# Reading a nanobody's interface with bacterial HPr, substitution by substitution

The target was a bacterial phosphocarrier protein of the HPr family, or possibly one domain of it: MRAATTTIVNRLGLHARPAMTFVEEASRFIAEITVRKCCEGETVDGKSILQMLMLAGTCGTLIEITADGTDENDALAALVRLVELRFGEDE

The starting binder was a 121-residue nanobody: QVQLQESGGGLVQAGGSLRLSCAASGRTGSTDDYGWFRQAPGTEREFVAAIRWGNGDTYYADSVKGRFTISIDKAKNTVYLQMNSLKPEDTAVYYCAAEAEMPGRGYIRYWGQGTQVTVSS

The two are predicted to dock like this:
Amino acid sequence: MRAATTTIVNRLGLHARPAMTFVEEASRFIAEITVRKCCEGETVDGKSILQMLMLAGTCGTLIEITADGTDENDALAALVRLVELRFGEDE
Amino acid sequence: QVQLQESGGGLVQAGGSLRLSCAASGRTGSTDDYGWFRQAPGTEREFVAAIRWGNGDTYYADSVKGRFTISIDKAKNTVYLQMNSLKPEDTAVYYCAAEAEMPGRGYIRYWGQGTQVTVSS
């Protein structure tokens, strides 16, 4: 099991398109993926679009991504990178 | 395995109300979450609201918060979207969605065919 923290940096935050992009990327991996807002938040399944949207991550929100499985290191790296790249949004 | 059928759309004046229904059928015992999305012509599909079947937890997009209410009737396997204080900007095709966890494989998503909501000034 591996975990990393990262900050949502795209202006509109985790709306439908970024949430789906995250879920599609997470679903490419065997590892279980969970996400929470840092500090005390409930975890959501990173492979579920509805749960990711329930997270309500806004720009500036610190999140923790946890990956647990045979490809956990690759999964975590890819997902952190995706968040750092603004889910492919210009802003 | 799961079929979703929306109803309740139509034409309504600004400031009015509509209630959308989403009847779920098939093997619904494994579906964990339901939601509503909408799409206006020339735009991306937009999240509206979601509800967790087991505990009733809800979440709303900022643009509808305070005006729309998602709810469930477990006996009828039906999800509702009560839409109040409707604005022309709410005009869209509304889609019901459901997700079911497949252990070890992620989630399967189901979509309805959509129901048109038109809000006129």

The site centered on the target's helical residues I49, L50, Q51, L53 and M54, a mostly hydrophobic patch beside a polar loop carrying D45, K47 and S48. The binder covered the patch with D33 from CDR1, A50, R52 and Y59 from CDR2, and framework residues F37 and F47. Its CDR3 brought E99, Y107 and R109 to the loop and the start of the helix, while its framework E44 formed a salt bridge with target R17.

Numbering runs sequentially along each chain, without an antibody scheme. All structures and binding effects here are computed estimates, and none was measured. Each variant was made from and compared with the working design, the best found up to that point.

## 1. G54→S

The first variant modeled was G54→S, and it appeared to impair binding. Neither glycine nor serine at this CDR2 position made steady contact with the target. Elsewhere, binder F37, E44 and E99 lost their packing against target L53, R17 and I49, respectively, and binder D57 approached the similarly charged target E42. Glycine permits backbone shapes that serine disfavors, so the effect may have been indirect. The starting sequence remained the working design.

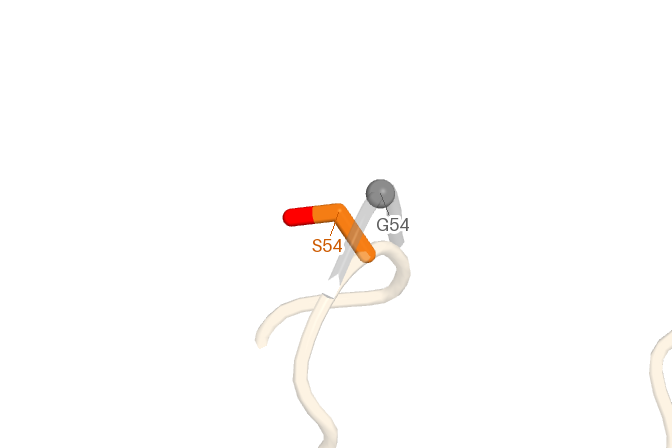
G54→S has no target residue near enough to draw; close-ups show old side chains in gray, new ones in orange and target residues in blue. Here and below, any dashes link polar atoms that lie close in one sampled model; the discussion ignores those that don't recur across predictions.

## 2. D33→N and E99→D

With D33→N and E99→D, the predicted association deteriorated sharply. Binder D33 had rested against target L50 and M54. Binder E99 had hydrogen-bonded to target S48 and to the backbone of I49 and L50, a natural role for a carboxylate at the start of a helix, where backbone NH groups lack partners. The shorter aspartate may have reached them poorly, but the variant could not be placed reliably, and neither substitution could be singled out.

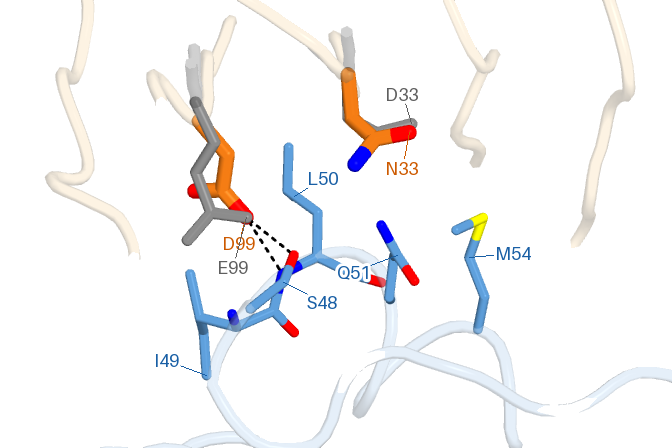
E99→D and D33→N are shown with target S48, I49, L50, Q51 and M54.

## 3. R52→L and E99→D

The binder bearing R52→L and E99→D was predicted to engage the target far less tightly than the working design. In CDR2, R52 had laid its long side chain against target Q51 and M54. Leucine is hydrophobic enough for a methionine neighbor, but shorter and branched. No dependable complex emerged, and the shortened residue 99 again shared the suspicion.

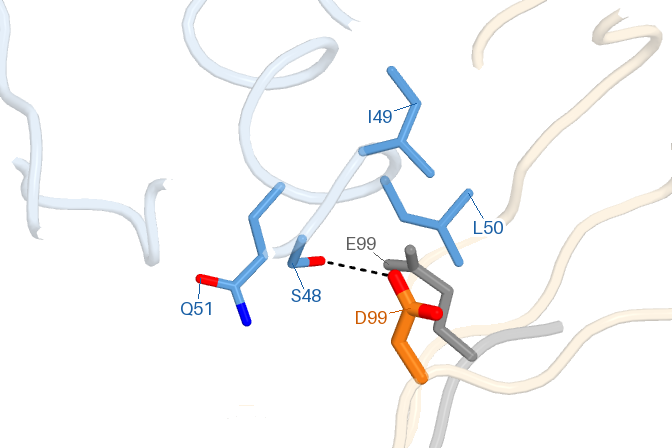
E99→D is shown beside target S48, I49, L50 and Q51.

## 4. G35→R, G106→R and Y107→N

Modeled together, G35→R, G106→R and Y107→N appeared to impair binding severely. The binder's two glycines had only grazed the target, G35 at L50 and G106 at K47. Its Y107 had hydrogen-bonded to target D45 and Q51 while lying against D45, K47 and S48. Losing that ring or crowding in two arginines could have been costly, though the binding geometry was too uncertain to say which.

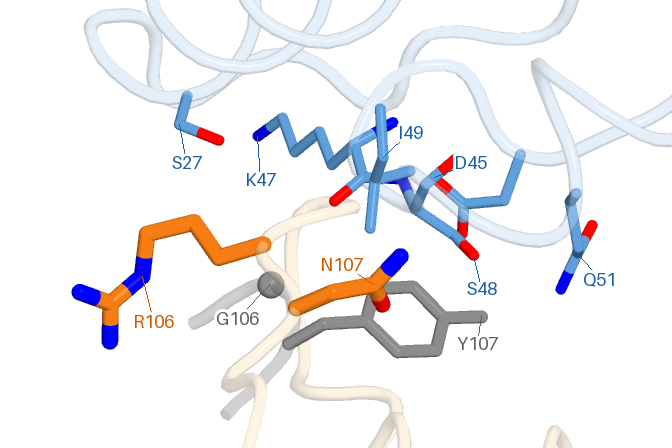
Y107→N and G106→R are overlaid on the earlier pose, near target S27, D45, K47, S48 and Q51.

## 5. Y34→V and R52→Y

With Y34→V and R52→Y, the computed association became much weaker. Binder Y34, in CDR1, had made only glancing contact with target L50. At binder position 52, a rigid ring replaced the flexible chain that had fitted against target Q51 and M54. That might have spoiled the fit, but there was no trustworthy arrangement to inspect.

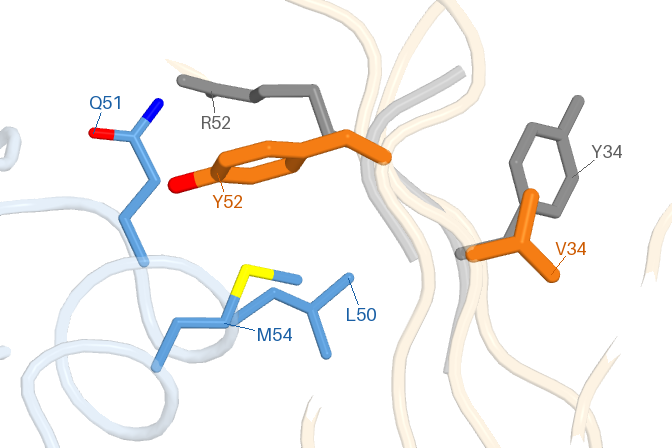
R52→Y and Y34→V are shown with target L50, Q51 and M54.

## 6. G35→W

The binder bearing G35→W was expected to hold the target far less tightly than the working design. Glycine had sat just within reach of target L50, and with tryptophan the binder found no convincing placement. A hydrophobic neighbor can seem to invite a large ring, but the likely reading was that L50 needed the space glycine left open.

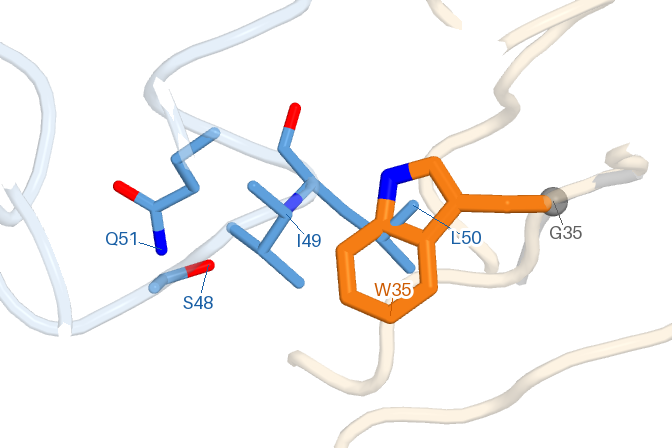
G35→W is superimposed on the earlier pose beside target S48, I49, L50 and Q51.

## 7. D33→M, R52→H and Y107→E

The next model combined D33→M, R52→H and Y107→E, and binding appeared greatly impaired. Binder D33 and R52 had both touched target M54, while Y107 had bonded to target D45. A glutamate there would be expected to repel that aspartate. With three contact residues replaced and the complex unresolved, this remained only one possible cause.

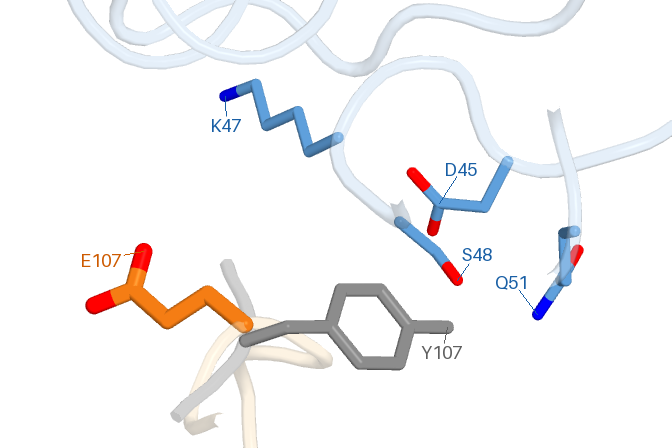
Y107→E is placed on the earlier pose near target D45, K47, S48 and Q51.

## 8. Y34→F and R52→W

With Y34→F and R52→W, the modeled association fell off steeply. The first substitution merely removed a hydroxyl from a residue that skimmed target L50. The second put a bulky indole where arginine had met target Q51 and M54, making it the likelier problem. It was not tested alone, however, and the variant had no reliable pose.

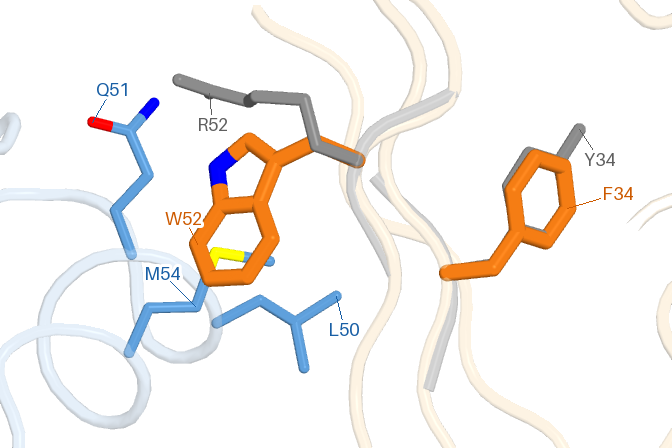
R52→W and Y34→F are overlaid on the earlier pose with target L50, Q51 and M54.

## 9. R52→Y, E99→D and A100→V

The binder bearing R52→Y, E99→D and A100→V was predicted to bind much less tightly than the working design. Binder A100 had no lasting target contact, whereas the other two substitutions altered residues facing target S48 through M54. Both had already appeared in variants that could not be placed with confidence, and the same happened here.

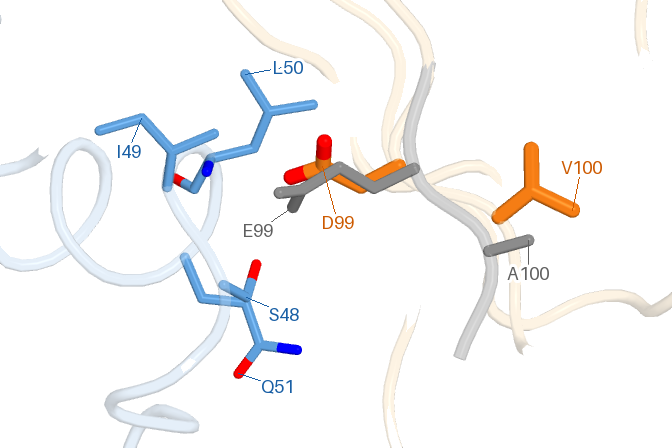
E99→D and A100→V are set on the earlier pose near target S48, I49, L50 and Q51.

## 10. R109→S

Modeled alone, R109→S appeared to impair binding greatly. This CDR3 arginine had packed against target I49, which serine scarcely reached, and binder Y107 also lost its packing on target K47. Binder D57 again neared target E42. The long side chain may have helped seat CDR3 as a whole, although these few changes did not fully explain so large a loss.

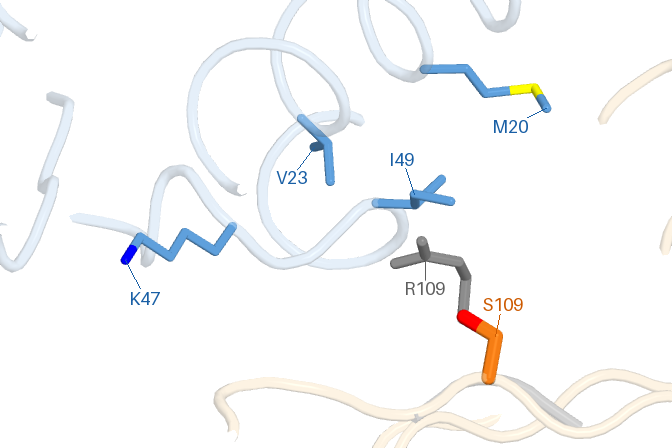
R109→S is shown with target M20, V23, K47 and I49.

## 11. G106→L and Y107→H

With G106→L and Y107→H, the predicted association deteriorated. Leucine gave up glycine's faint contact with target K47 and found no steady replacement. Histidine kept tyrosine's packing and its hydrogen bond to target D45, but lost the bond to Q51. The smaller ring seemed a partial stand-in, though leucine may also have contributed to the decline.

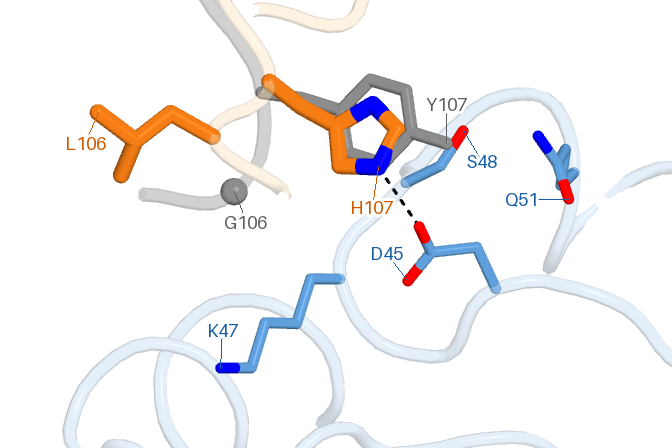
Y107→H and G106→L are shown near target D45, K47, S48 and Q51.

## 12. E99→F

The binder bearing E99→F was computed to engage the target far less tightly than the working design. Phenylalanine could not accept the hydrogen bonds that glutamate had received from target S48 and the I49 and L50 backbone, and no credible complex formed. This single substitution suggested that polar bonding mattered here despite the hydrophobic surroundings. The starting sequence was still the working design.

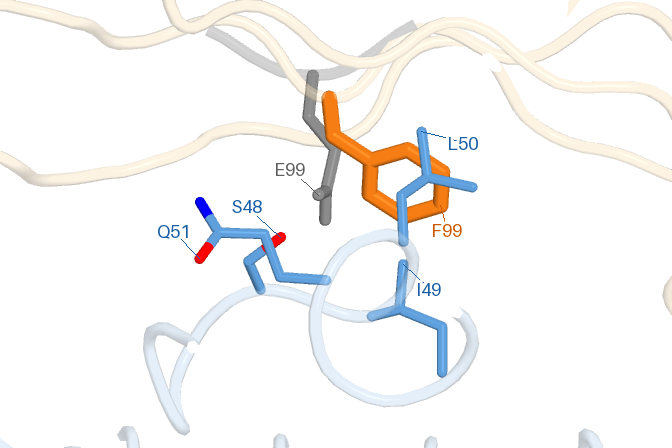
E99→F is superimposed on the earlier pose beside target S48, I49, L50 and Q51.

## 13. Y34→R and G106→N

This model paired Y34→R with G106→N, and it appeared to enhance binding. As before, binder position 34 only brushed target L50, and position 106 only brushed K47. The new contact lay elsewhere, between binder R105 and target E32. A small rearrangement of CDR3 was plausible, but the contacts did not reveal which substitution helped. Both entered the working design.

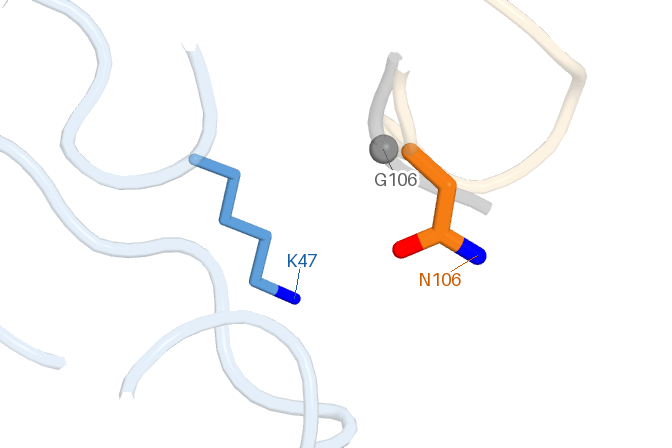
G106→N is shown beside target K47.

## 14. R34→V, Y59→D and Y107→H

With R34→V, Y59→D and Y107→H, the predicted association worsened greatly. Valine still grazed target L50. Aspartate still touched target M54, but offered a charge where tyrosine had offered a broad ring, and binder D33 lost contact with that methionine. Histidine kept the bond to target D45 while losing the packing on K47. Poorer coverage of both M54 and the loop may have added up, and the variant was dropped.

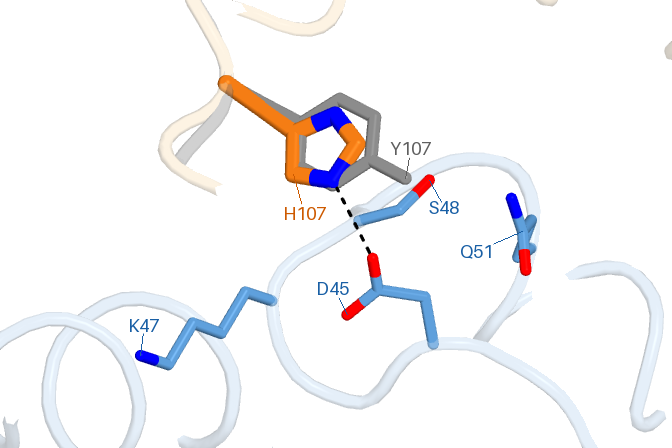
Y107→H is shown with target D45, K47, S48 and Q51.

## 15. E101→K

The binder bearing E101→K was predicted to engage the target more tightly than the working design. This CDR3 glutamate had no steady contact in the working design, and in the starting complex it had sat near the like charge of target D45. Lysine formed a salt bridge with D45, probably the main source of the gain. Binder N106 also settled against target S27 and hydrogen-bonded to its backbone. K101 was carried forward.

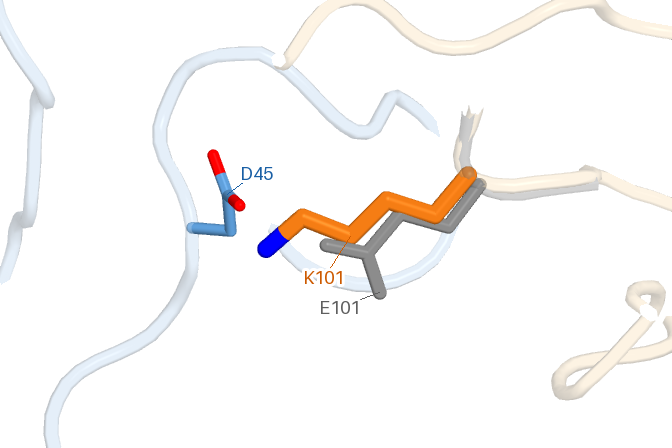
E101→K is shown next to target D45.

## 16. D33→N, N55→S and E99→D

In the model with D33→N, N55→S and E99→D, binding appeared severely impaired. Binder position 55, in CDR2, had no steady contact either way, while N33 gained a hydrogen bond to target S48 but left M54. Binder D99 kept its bonds to target S48 and the L50 backbone, but lost the I49 backbone bond and the packing on S48 and I49. Binder Y107 also lost its bond to target D45, and F37 its contact with target A16. This fitted the idea that aspartate was too short, without isolating it, and the variant was set aside.

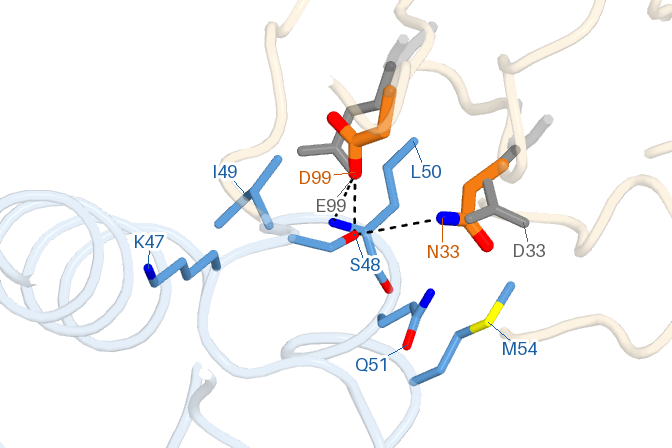
E99→D and D33→N are shown among target K47, S48, I49, L50, Q51 and M54.

## 17. R34→Y, M102→L and R105→G

With R34→Y, M102→L and R105→G, the predicted association improved. The restored tyrosine only skimmed target L50, and binder position 102 remained without steady contact. Glycine gave up the packing and salt bridge that R105 had by then made with target E32, and lightly touched D45 and K47 instead. Binder F37 and R109 lost contact with target A16 and I49, respectively, and binder D57 neared target E42.

These changes did not explain the gain. Glycine may have let CDR3 turn more comfortably, but no substitution was isolated. All three were kept.

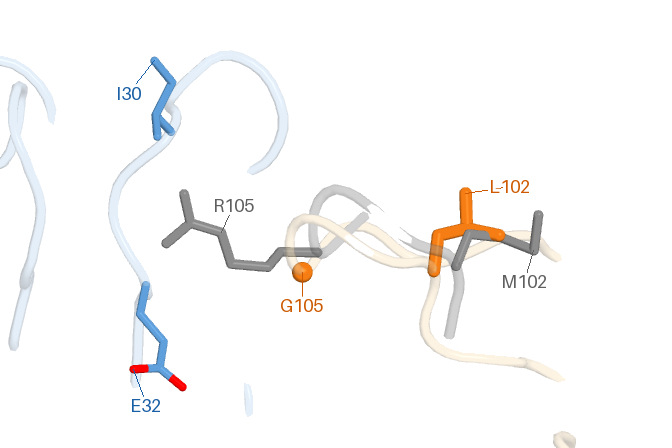
R105→G and M102→L are shown with target I30 and E32.

## 18. D33→N

The binder bearing D33→N was predicted to engage the target less tightly than the working design. Asparagine stayed against target L50 and gained a hydrogen bond to S48, but lost M54, as in variant 16. Binder E99 and R109 regained packing on target I49, so more contacts did not mean a better design. The aspartate's charge or its position against M54 may have mattered more, and D33 was retained.

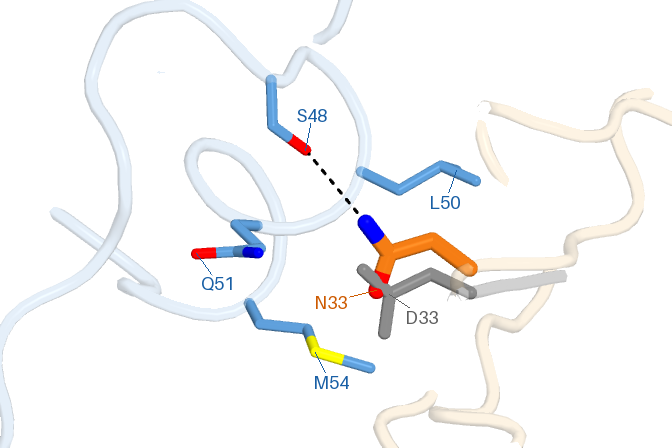
D33→N is shown with target S48, L50, Q51 and M54.

## The resulting design and what this target favors

The best design overall was variant 17: QVQLQESGGGLVQAGGSLRLSCAASGRTGSTDDYGWFRQAPGTEREFVAAIRWGNGDTYYADSVKGRFTISIDKAKNTVYLQMNSLKPEDTAVYYCAAEAKLPGGNYIRYWGQGTQVTVSS

It differed from the start by E101→K, M102→L, R105→G and G106→N, all in CDR3. Its interface was modeled with confidence, and its predicted binding was far better than the starting binder's.

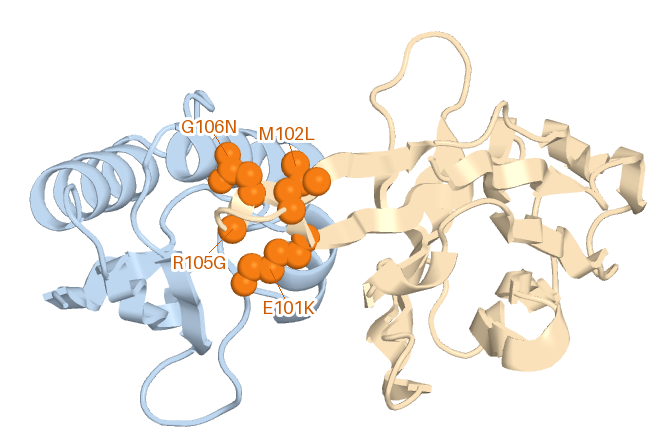
The final complex shows the target in pale blue, the binder in pale orange and the side chains that differ from the start as orange spheres.

At the start of the target's helix, the predictions favored binder E99, a carboxylate long enough to bond to target S48 and the backbone of I49 and L50. Around the target's polar loop, they favored a positive K101 facing D45 and a Y107 ring spanning D45 to Q51. They also favored a long R109, which finally lay against target M20 and bonded to the K47 backbone. Binder N106 bonded to target K47 and the S27 backbone, though its own contribution, like those of L102 and G105, was never separated.

Over target L50, L53 and M54, the favored designs kept binder D33, A50, R52 and Y59 and the aromatic F37 and F47, with E44 paired to target R17 nearby. They left space at binder G35 and retained G54.

The predictions argued against bulk at binder position 35, a hydrophobic ring at 99, a short side chain at 109 and asparagine at 33. Shortening E99 or replacing R52, Y59 or Y107 also fared poorly, although these changes were only ever tried alongside others.